# Effects of CDR mutations on antibody engagement of translation initiation factor IF-1

The target is translation initiation factor IF-1, and the binder is an antibody Fv.

Target sequence: MSKKDVIELEGTIVEALPNAMFKVELENGHTILGHISGKMRMNYIKILPGDGVTVQISPYDLSRGRIVYRKKN

Starting design: VH: EVQLVESGGNLVQPGGSLRLSCEVSGFTLSDYGMSWVRQAPGQGLEWLSIIHATGKIKYAESVKDRFTISRPDSKNTLYLQMNSLRAEDTGTYFCARGMKGEVTTLDVWGQGTTVTVSS VL: DIQMTQSPSSLSASVGDRVTITCQASQDILLFLNWYQQKPGKAPKLLIYGASSLHTGVSSKFSGSGSGTHFTLTISSLQPEDIATYYCQQTRKLPTSFGGGTKVEIK

Folding the sequences together gives this model.
Amino acid sequence: MSKKDVIELEGTIVEALPNAMFKVELENGHTILGHISGKMRMNYIKILPGDGVTVQISPYDLSRGRIVYRKKN
Amino acid sequence: EVQLVESGGNLVQPGGSLRLSCEVSGFTLSDYGMSWVRQAPGQGLEWLSIIHATGKIKYAESVKDRFTISRPDSKNTLYLQMNSLRAEDTGTYFCARGMKGEVTTLDVWGQGTTVTVSS
Amino acid sequence: DIQMTQSPSSLSASVGDRVTITCQASQDILLFLNWYQQKPGKAPKLLIYGASSLHTGVSSKFSGSGSGTHFTLTISSLQPEDIATYYCQQTRKLPTSFGGGTKVEIK
Repeated sequence: MSKKDVIELEGTIVEALPNAMFKVELENGHTILGHISGKMRMNYIKILPGDGVTVQISPYDLSRGRIVYRKKN
Repeated sequence: EVQLVESGGNLVQPGGSLRLSCEVSGFTLSDYGMSWVRQAPGQGLEWLSIIHATGKIKYAESVKDRFTISRPDSKNTLYLQMNSLRAEDTGTYFCARGMKGEVTTLDVWGQGTTVTVSS
Repeated sequence: DIQMTQSPSSLSASVGDRVTITCQASQDILLFLNWYQQKPGKAPKLLIYGASSLHTGVSSKFSGSGSGTHFTLTISSLQPEDIATYYCQQTRKLPTSFGGGTKVEIK
């Protein structure tokens, strides 16, 4: 996948959903459906409501994204 | 049916205060982001403030520290308290409902209430 | 803050004409762009959200396209009921901001 087609945005976890999916609120107040990246799953990164995250979003589908990073405290 | 009705617009002197109300019906006010948007005579639209469903509040810089948006829990009413009014605050004030998932996408609007700040 | 520039500021066209209005953002807003119609003396009405999604109940004569910094609203066949001012709005960042509007009239 080309990284040129991916935009990174900051968001906050609002709700945990089944299958490692999360409702993520972006800085602009929009919500998206985020899935945790395979790398984060393999490293057992736990994500809870209230956590700050970085999501990768396609500029062609603003309703979905990939959670690639959890912010430190 | 979903409806928003603004009231409280009036003629006021510079430096004065005014409270606008937006009565809602047909939906639960606290489930949505709600915004105030104004329009000066013959001019375009200016977003002023939002209160998110979560209660988070943001203001445009032009009104920060002078205007306060609120949504008391037991009422179906959104308010805009306007203090230290200036001539440039003259315009029609709309309340508007944000779409779920896209809180600044305003899918329902009131008809507006007119505020005139004049000496 | 993100500035939105609409062009033209006004236009006049004949009934039946295809009309195109453009909107330019000062920075990349992805697809976070909406279009509104405001008839004289009335509140704005949402037409298009997410650059190209038609809002419920809105005529398919309206269509939106674009991404990034350049966006268009097209009216496929202009009719008298389409006389209005049209506004774009970016929703990528707060404060959300509107374009200056395009006033559409009939010759």

All structures and binding effects described here are computed predictions, not laboratory measurements. Residues are numbered sequentially along each chain.

## Light-chain D28E

The predicted affinity conferred by light-chain D28E equals that of the baseline, here the starting design, which is therefore kept. Position 28 lies in CDR-L1, and neither the aspartate nor the glutamate makes a steady contact with the target. Elsewhere, light-chain T91 loses its hydrogen bond to target H30. The mutation lengthens the side chain but preserves its negative charge, which may be why so little changes.

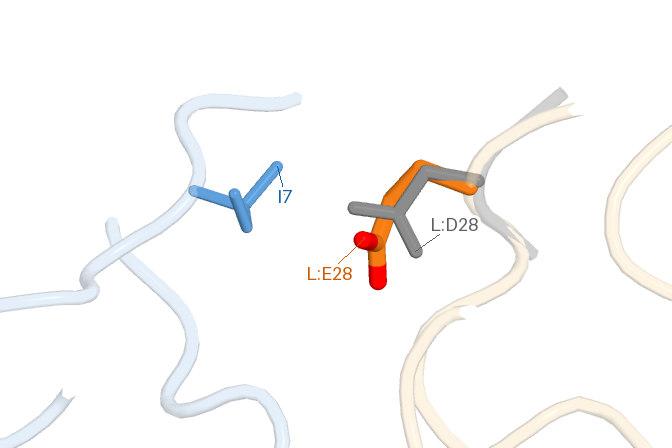
Close-up of light-chain D28E, with the old side chain in gray, the new one in orange and target residue I7 in blue. Each close-up shows one of several predicted models, with close polar atoms joined by dashes; the text counts only contacts that most of the models share.

## Heavy-chain H52F/E102Y

The effect of heavy-chain H52F/E102Y on target engagement is a predicted improvement relative to the baseline, and both mutations are carried forward. In CDR-H2, H52 lies at the edge of target E25 and G29, whereas F52 makes only a slight contact with G29. In CDR-H3, E102 and its replacement Y102 both pack on target H30. Light-chain T91 again loses its hydrogen bond to H30. Tyrosine offers H30 an aromatic surface that glutamate lacks, which possibly helps, but the two mutations are not tested separately.

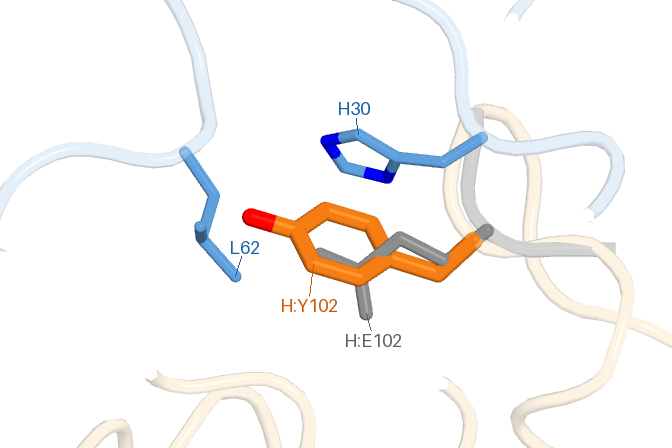
Close-up of heavy-chain E102Y, with target residues H30 and L62.

## Heavy-chain G101A with light-chain T91K

Our calculations indicate that heavy-chain G101A with light-chain T91K strongly disfavors complex formation with the target, and the baseline stands. In the baseline, G101 in CDR-H3 forms backbone hydrogen bonds with target H30 and T31, while the backbone of T91 in CDR-L3 bonds to target N28. With A101 and K91, the model no longer places the antibody dependably on the target. The contacts therefore do not show which mutation is responsible, or why.

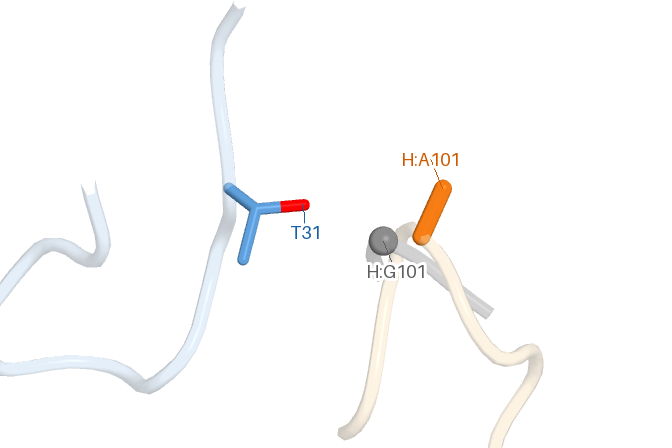
Close-up of heavy-chain G101A, with the variant laid onto the earlier design's pose and target residue T31 shown.

## Light-chain F32Y/K93G

If light-chain F32Y/K93G is introduced, the predicted verdict for binding is impairment, so neither mutation is kept. F32 in CDR-L1 packs on target H30 and L62 in the baseline, and K93 in CDR-L3 makes a slight contact with N28. Neither Y32 nor G93 has a reliable modelled position. The hydroxyl of tyrosine may be unwelcome beside the apolar L62, although the loss of K93 could also contribute.

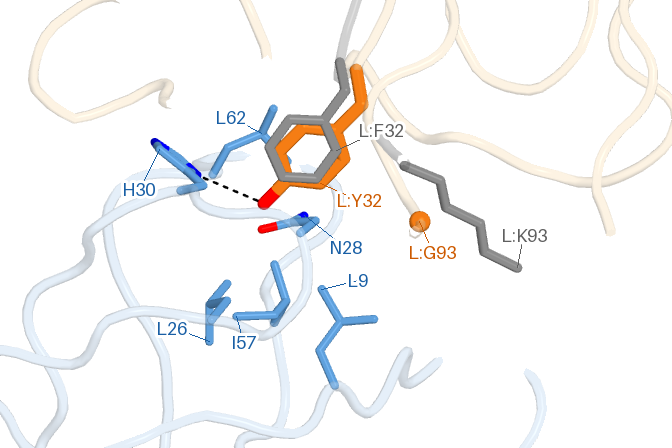
Close-up of light-chain F32Y/K93G, with target residues L9, L26, N28, H30, I57 and L62.

## Heavy-chain G101D with light-chain R92L

Heavy-chain G101D with light-chain R92L is likely an improvement, according to the predictions, and the pair joins the baseline. D101 keeps the backbone-to-backbone hydrogen bond with target T31 but loses the one to H30. In CDR-L3, L92 retains the backbone hydrogen bond of R92 to N28 and adds packing on I7 and L9. Nearby, light-chain D28 now packs on I7, and L30 gains contact with I57 and P59, while L31 gives up P59. An apolar leucine plausibly suits I7 and L9 better than a charged arginine, though the contribution of G101D is not isolated.

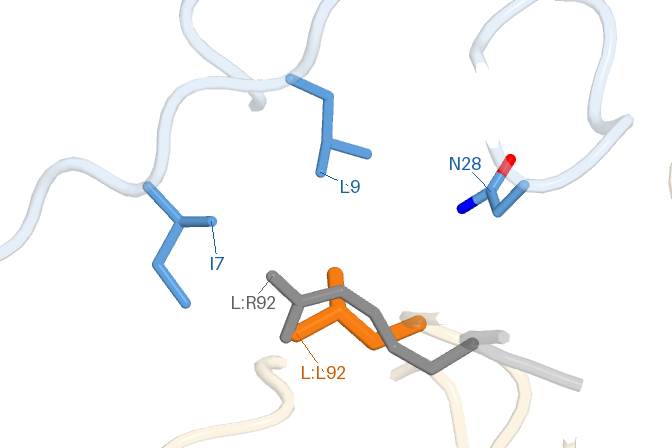
Close-up of light-chain R92L, with target residues I7, L9 and N28.

## Heavy-chain V103L with light-chain L92N

Following heavy-chain V103L with light-chain L92N, this binder is predicted to bind the target far less tightly, and the baseline is unchanged. V103 in CDR-H3 packs on target G29, and L92 packs on I7 and L9 while its backbone bonds to N28. No dependable placement emerges for L103 or N92. Polar asparagine is a poor chemical match for I7 and L9, which may explain part of the loss; the effect of V103L remains unresolved.

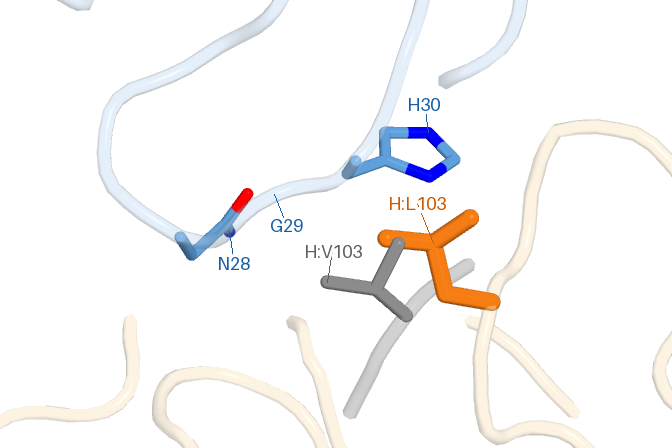
Close-up of heavy-chain V103L, with target residues N28, G29 and H30.

## Light-chain D28E/K93L

The predicted affinity conferred by light-chain D28E/K93L exceeds that of the baseline, and both mutations are adopted. E28 packs on target I7, just as D28 does. At position 93, the slight contact of lysine with N28 gives way to an equally slight contact of leucine with L9, and neighboring L92 loses its own packing on L9. These contacts do not account for the gain, and the pair leaves its source open.

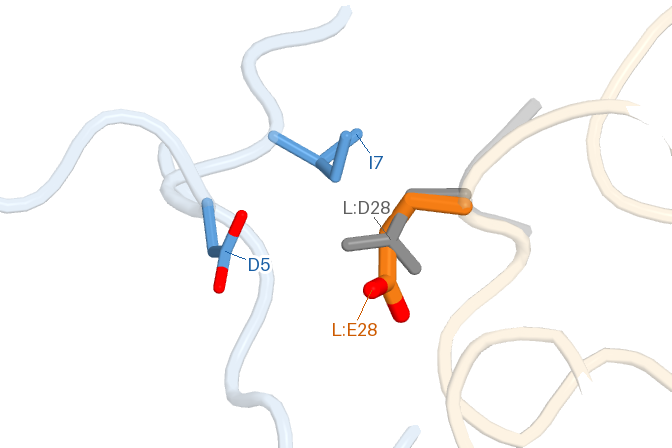
Close-up of light-chain D28E, with target residues D5 and I7.

## Heavy-chain Y102P

The effect of heavy-chain Y102P on target engagement is a predicted improvement relative to the baseline, and P102 is carried forward. The tyrosine packs on target H30, whereas the proline packs on N28. The neighboring D101 now hydrogen-bonds to H30 and packs on it, and its side chain bonds to the backbone of T31. In exchange, D101 loses its backbone-to-backbone bond with T31, F52 loses G29, and V103 loses a backbone hydrogen bond to H30. The new polar contacts of D101 are a plausible source of the gain.

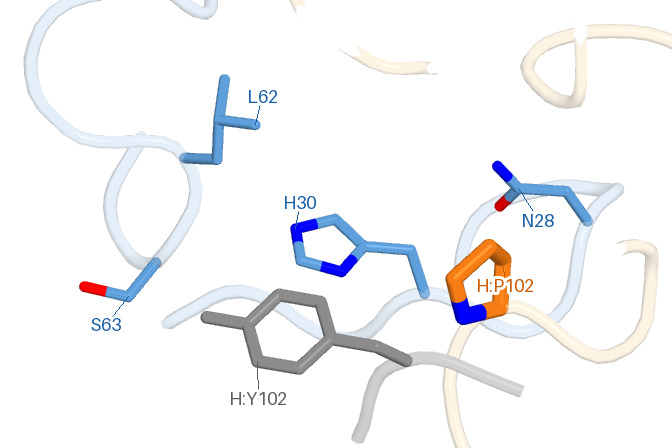
Close-up of heavy-chain Y102P, with target residues N28, H30, L62 and S63.

## Heavy-chain P102K/T105S

Our calculations indicate that heavy-chain P102K/T105S disfavors complex formation with the target, and the baseline keeps P102 and T105. K102 packs on H30 instead of N28, while position 105, also in CDR-H3, makes no steady contact with either residue. D101 loses its contacts with H30 and its side-chain bond to the backbone of T31, returning to a backbone-to-backbone bond with T31 and packing on that residue. F52 regains G29. The loss of the D101 contacts with H30 may outweigh these gains.

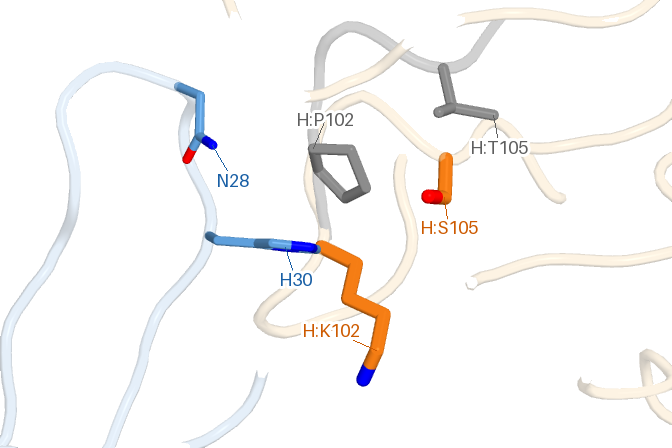
Close-up of heavy-chain P102K/T105S, with target residues N28 and H30.

## Light-chain L31M/L92R

If light-chain L31M/L92R is introduced, the predicted verdict for binding is impairment, and neither mutation is retained. M31 in CDR-L1 packs on target L62, as L31 does. L92 packs on L9, but R92 instead makes a backbone hydrogen bond to N28, and light-chain L94 no longer packs on E27. Replacing an apolar side chain with a charged one beside L9 is a likely contributor, although L31M is not excluded.

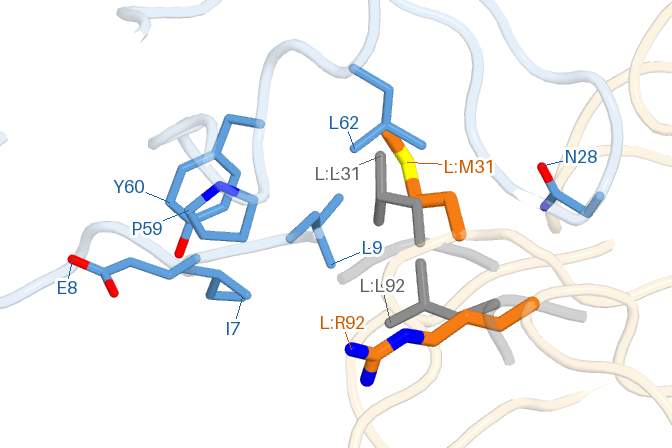
Close-up of light-chain L31M/L92R, with target residues I7, E8, L9, N28, P59, Y60 and L62.

## Heavy-chain P102A with light-chain F32N

Heavy-chain P102A with light-chain F32N is likely a severe setback, according to the predictions, so the baseline remains in place. A102 gives up the packing on N28 for a marginal contact with H30, and N32 keeps only a marginal contact with L62 where F32 packs on both H30 and L62. D101 again exchanges its H30 contacts and side-chain bond for a backbone-to-backbone bond and packing at T31, and F52 regains G29. Both new side chains are smaller than the old ones, which fits the weaker packing, but their effects cannot be separated.

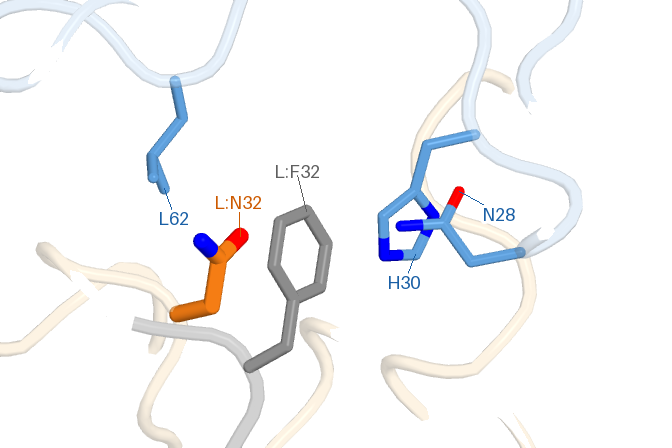
Close-up of light-chain F32N, with target residues N28, H30 and L62.

## Light-chain E28D

Following light-chain E28D, this binder is predicted to bind the target about as tightly as the baseline, which keeps E28. Both side chains pack on target I7. They share the same negative charge and differ only modestly in length, consistent with the near-equal result.

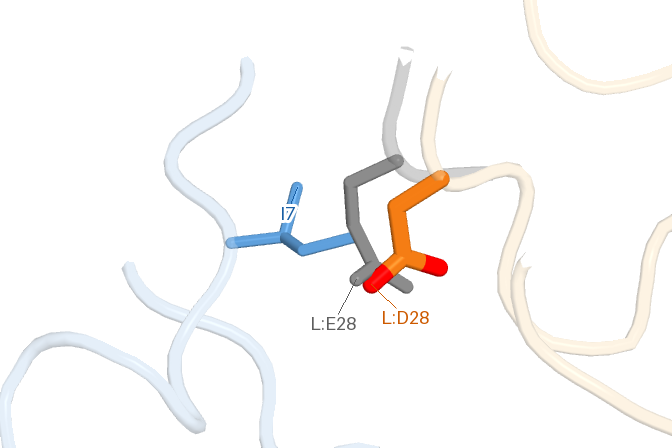
Close-up of light-chain E28D, with target residue I7.

## Light-chain L30I/F32K

The predicted affinity conferred by light-chain L30I/F32K trails that of the baseline by a wide margin, and both original residues stay. L30 packs on target I7, P59 and L62, and F32 packs on H30 and L62. Neither I30 nor K32 can be placed with confidence. A charged lysine is poorly matched to apolar L62, which may explain much of the loss, whereas the effect of L30I alone is unknown.

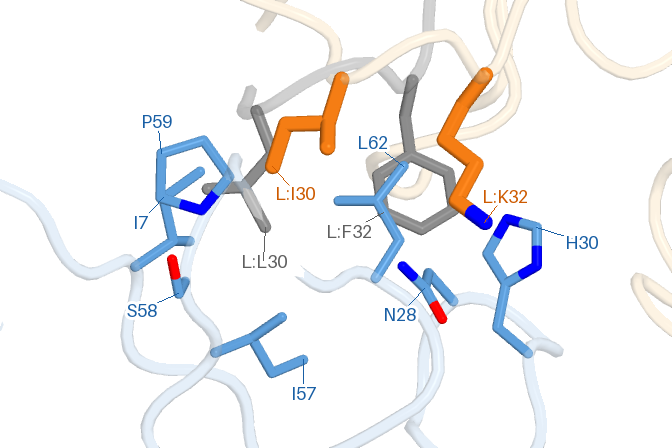
Close-up of light-chain L30I/F32K, with target residues I7, N28, H30, I57, S58, P59 and L62.

## Heavy-chain D101G with light-chain L92R

The effect of heavy-chain D101G with light-chain L92R on target engagement is a large predicted reduction relative to the baseline, which is kept. The modelled pose shifts. G101 retains only a backbone-to-backbone bond with T31, while R92 forms a salt bridge with target E27 and a backbone hydrogen bond to N28. Heavy-chain K56 gains a salt bridge with E25, F52 regains G29, and P102 moves from N28 to H30. Lost are the D101 contacts with H30, the L92 packing on L9, the V103 backbone bond with N28 and the E28 packing on I7. The added charge pairs apparently do not compensate for these losses.

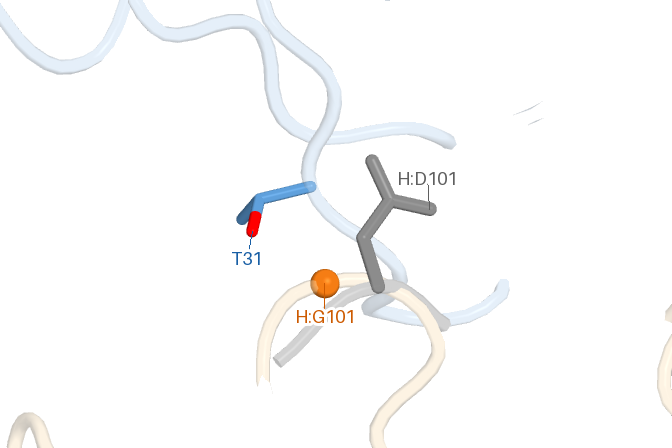
Close-up of heavy-chain D101G, with the old binder laid onto the new pose and target residue T31 shown.

## Light-chain F32T

Our calculations indicate that light-chain F32T strongly disfavors complex formation with the target, and F32 is retained. The phenylalanine packs on H30 and L62, but T32 makes no steady contact with the target. The side chain of D101 also loses its bond to the backbone of T31. Threonine is smaller and lacks an aromatic ring, which plausibly explains the lost packing, and here no second mutation complicates the comparison.

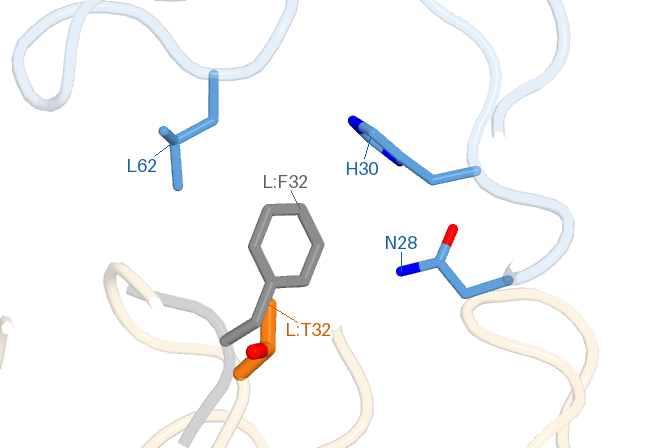
Close-up of light-chain F32T, with target residues N28, H30 and L62.

## Final design

The overall best design is the baseline that carries heavy-chain H52F/G101D/E102P and light-chain D28E/R92L/K93L. It is predicted to bind far better than the starting design.

Final design: VH: EVQLVESGGNLVQPGGSLRLSCEVSGFTLSDYGMSWVRQAPGQGLEWLSIIFATGKIKYAESVKDRFTISRPDSKNTLYLQMNSLRAEDTGTYFCARGMKDPVTTLDVWGQGTTVTVSS VL: DIQMTQSPSSLSASVGDRVTITCQASQEILLFLNWYQQKPGKAPKLLIYGASSLHTGVSSKFSGSGSGTHFTLTISSLQPEDIATYYCQQTLLLPTSFGGGTKVEIK

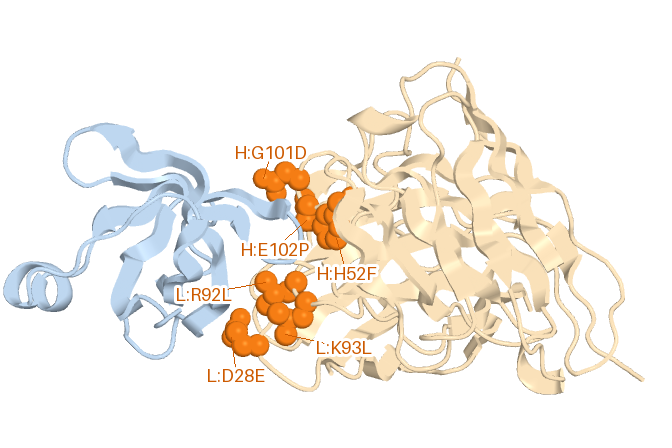
The whole final complex, with the target in pale blue, the binder in pale orange and the side chains that differ from the start as orange spheres.

## What this target wants from a binder

The predictions favor an aromatic, apolar side chain at light-chain position 32, where phenylalanine packs on target H30 and L62. Threonine alone is strongly unfavorable there, and tyrosine, asparagine and lysine all appear in weaker designs, though each alongside another mutation. Leucine at light-chain 92 suits the apolar I7 and L9; arginine and asparagine are best avoided, with the caution that every test at this position is paired. Light-chain L30 and L31 add apolar packing around I7, P59 and L62, but their replacements are never tested alone.

On the heavy chain, the predictions favor proline at 102 over tyrosine in a direct comparison. Lysine and alanine also fare worse there, in pairs. Proline accompanies an aspartate at 101 that engages H30 and the backbone of T31, and designs that lose these H30 contacts are weaker. Alanine and glycine at 101 occur only in weaker pairs, so the value of aspartate itself is less certain.

Light-chain position 28 tolerates either acidic residue. Backbone hydrogen bonds to N28 from light-chain T91 and heavy-chain V103 complete the modelled interface and merit preservation. New salt bridges to E25 or E27 are not a dependable substitute for apolar packing and the D101 contacts.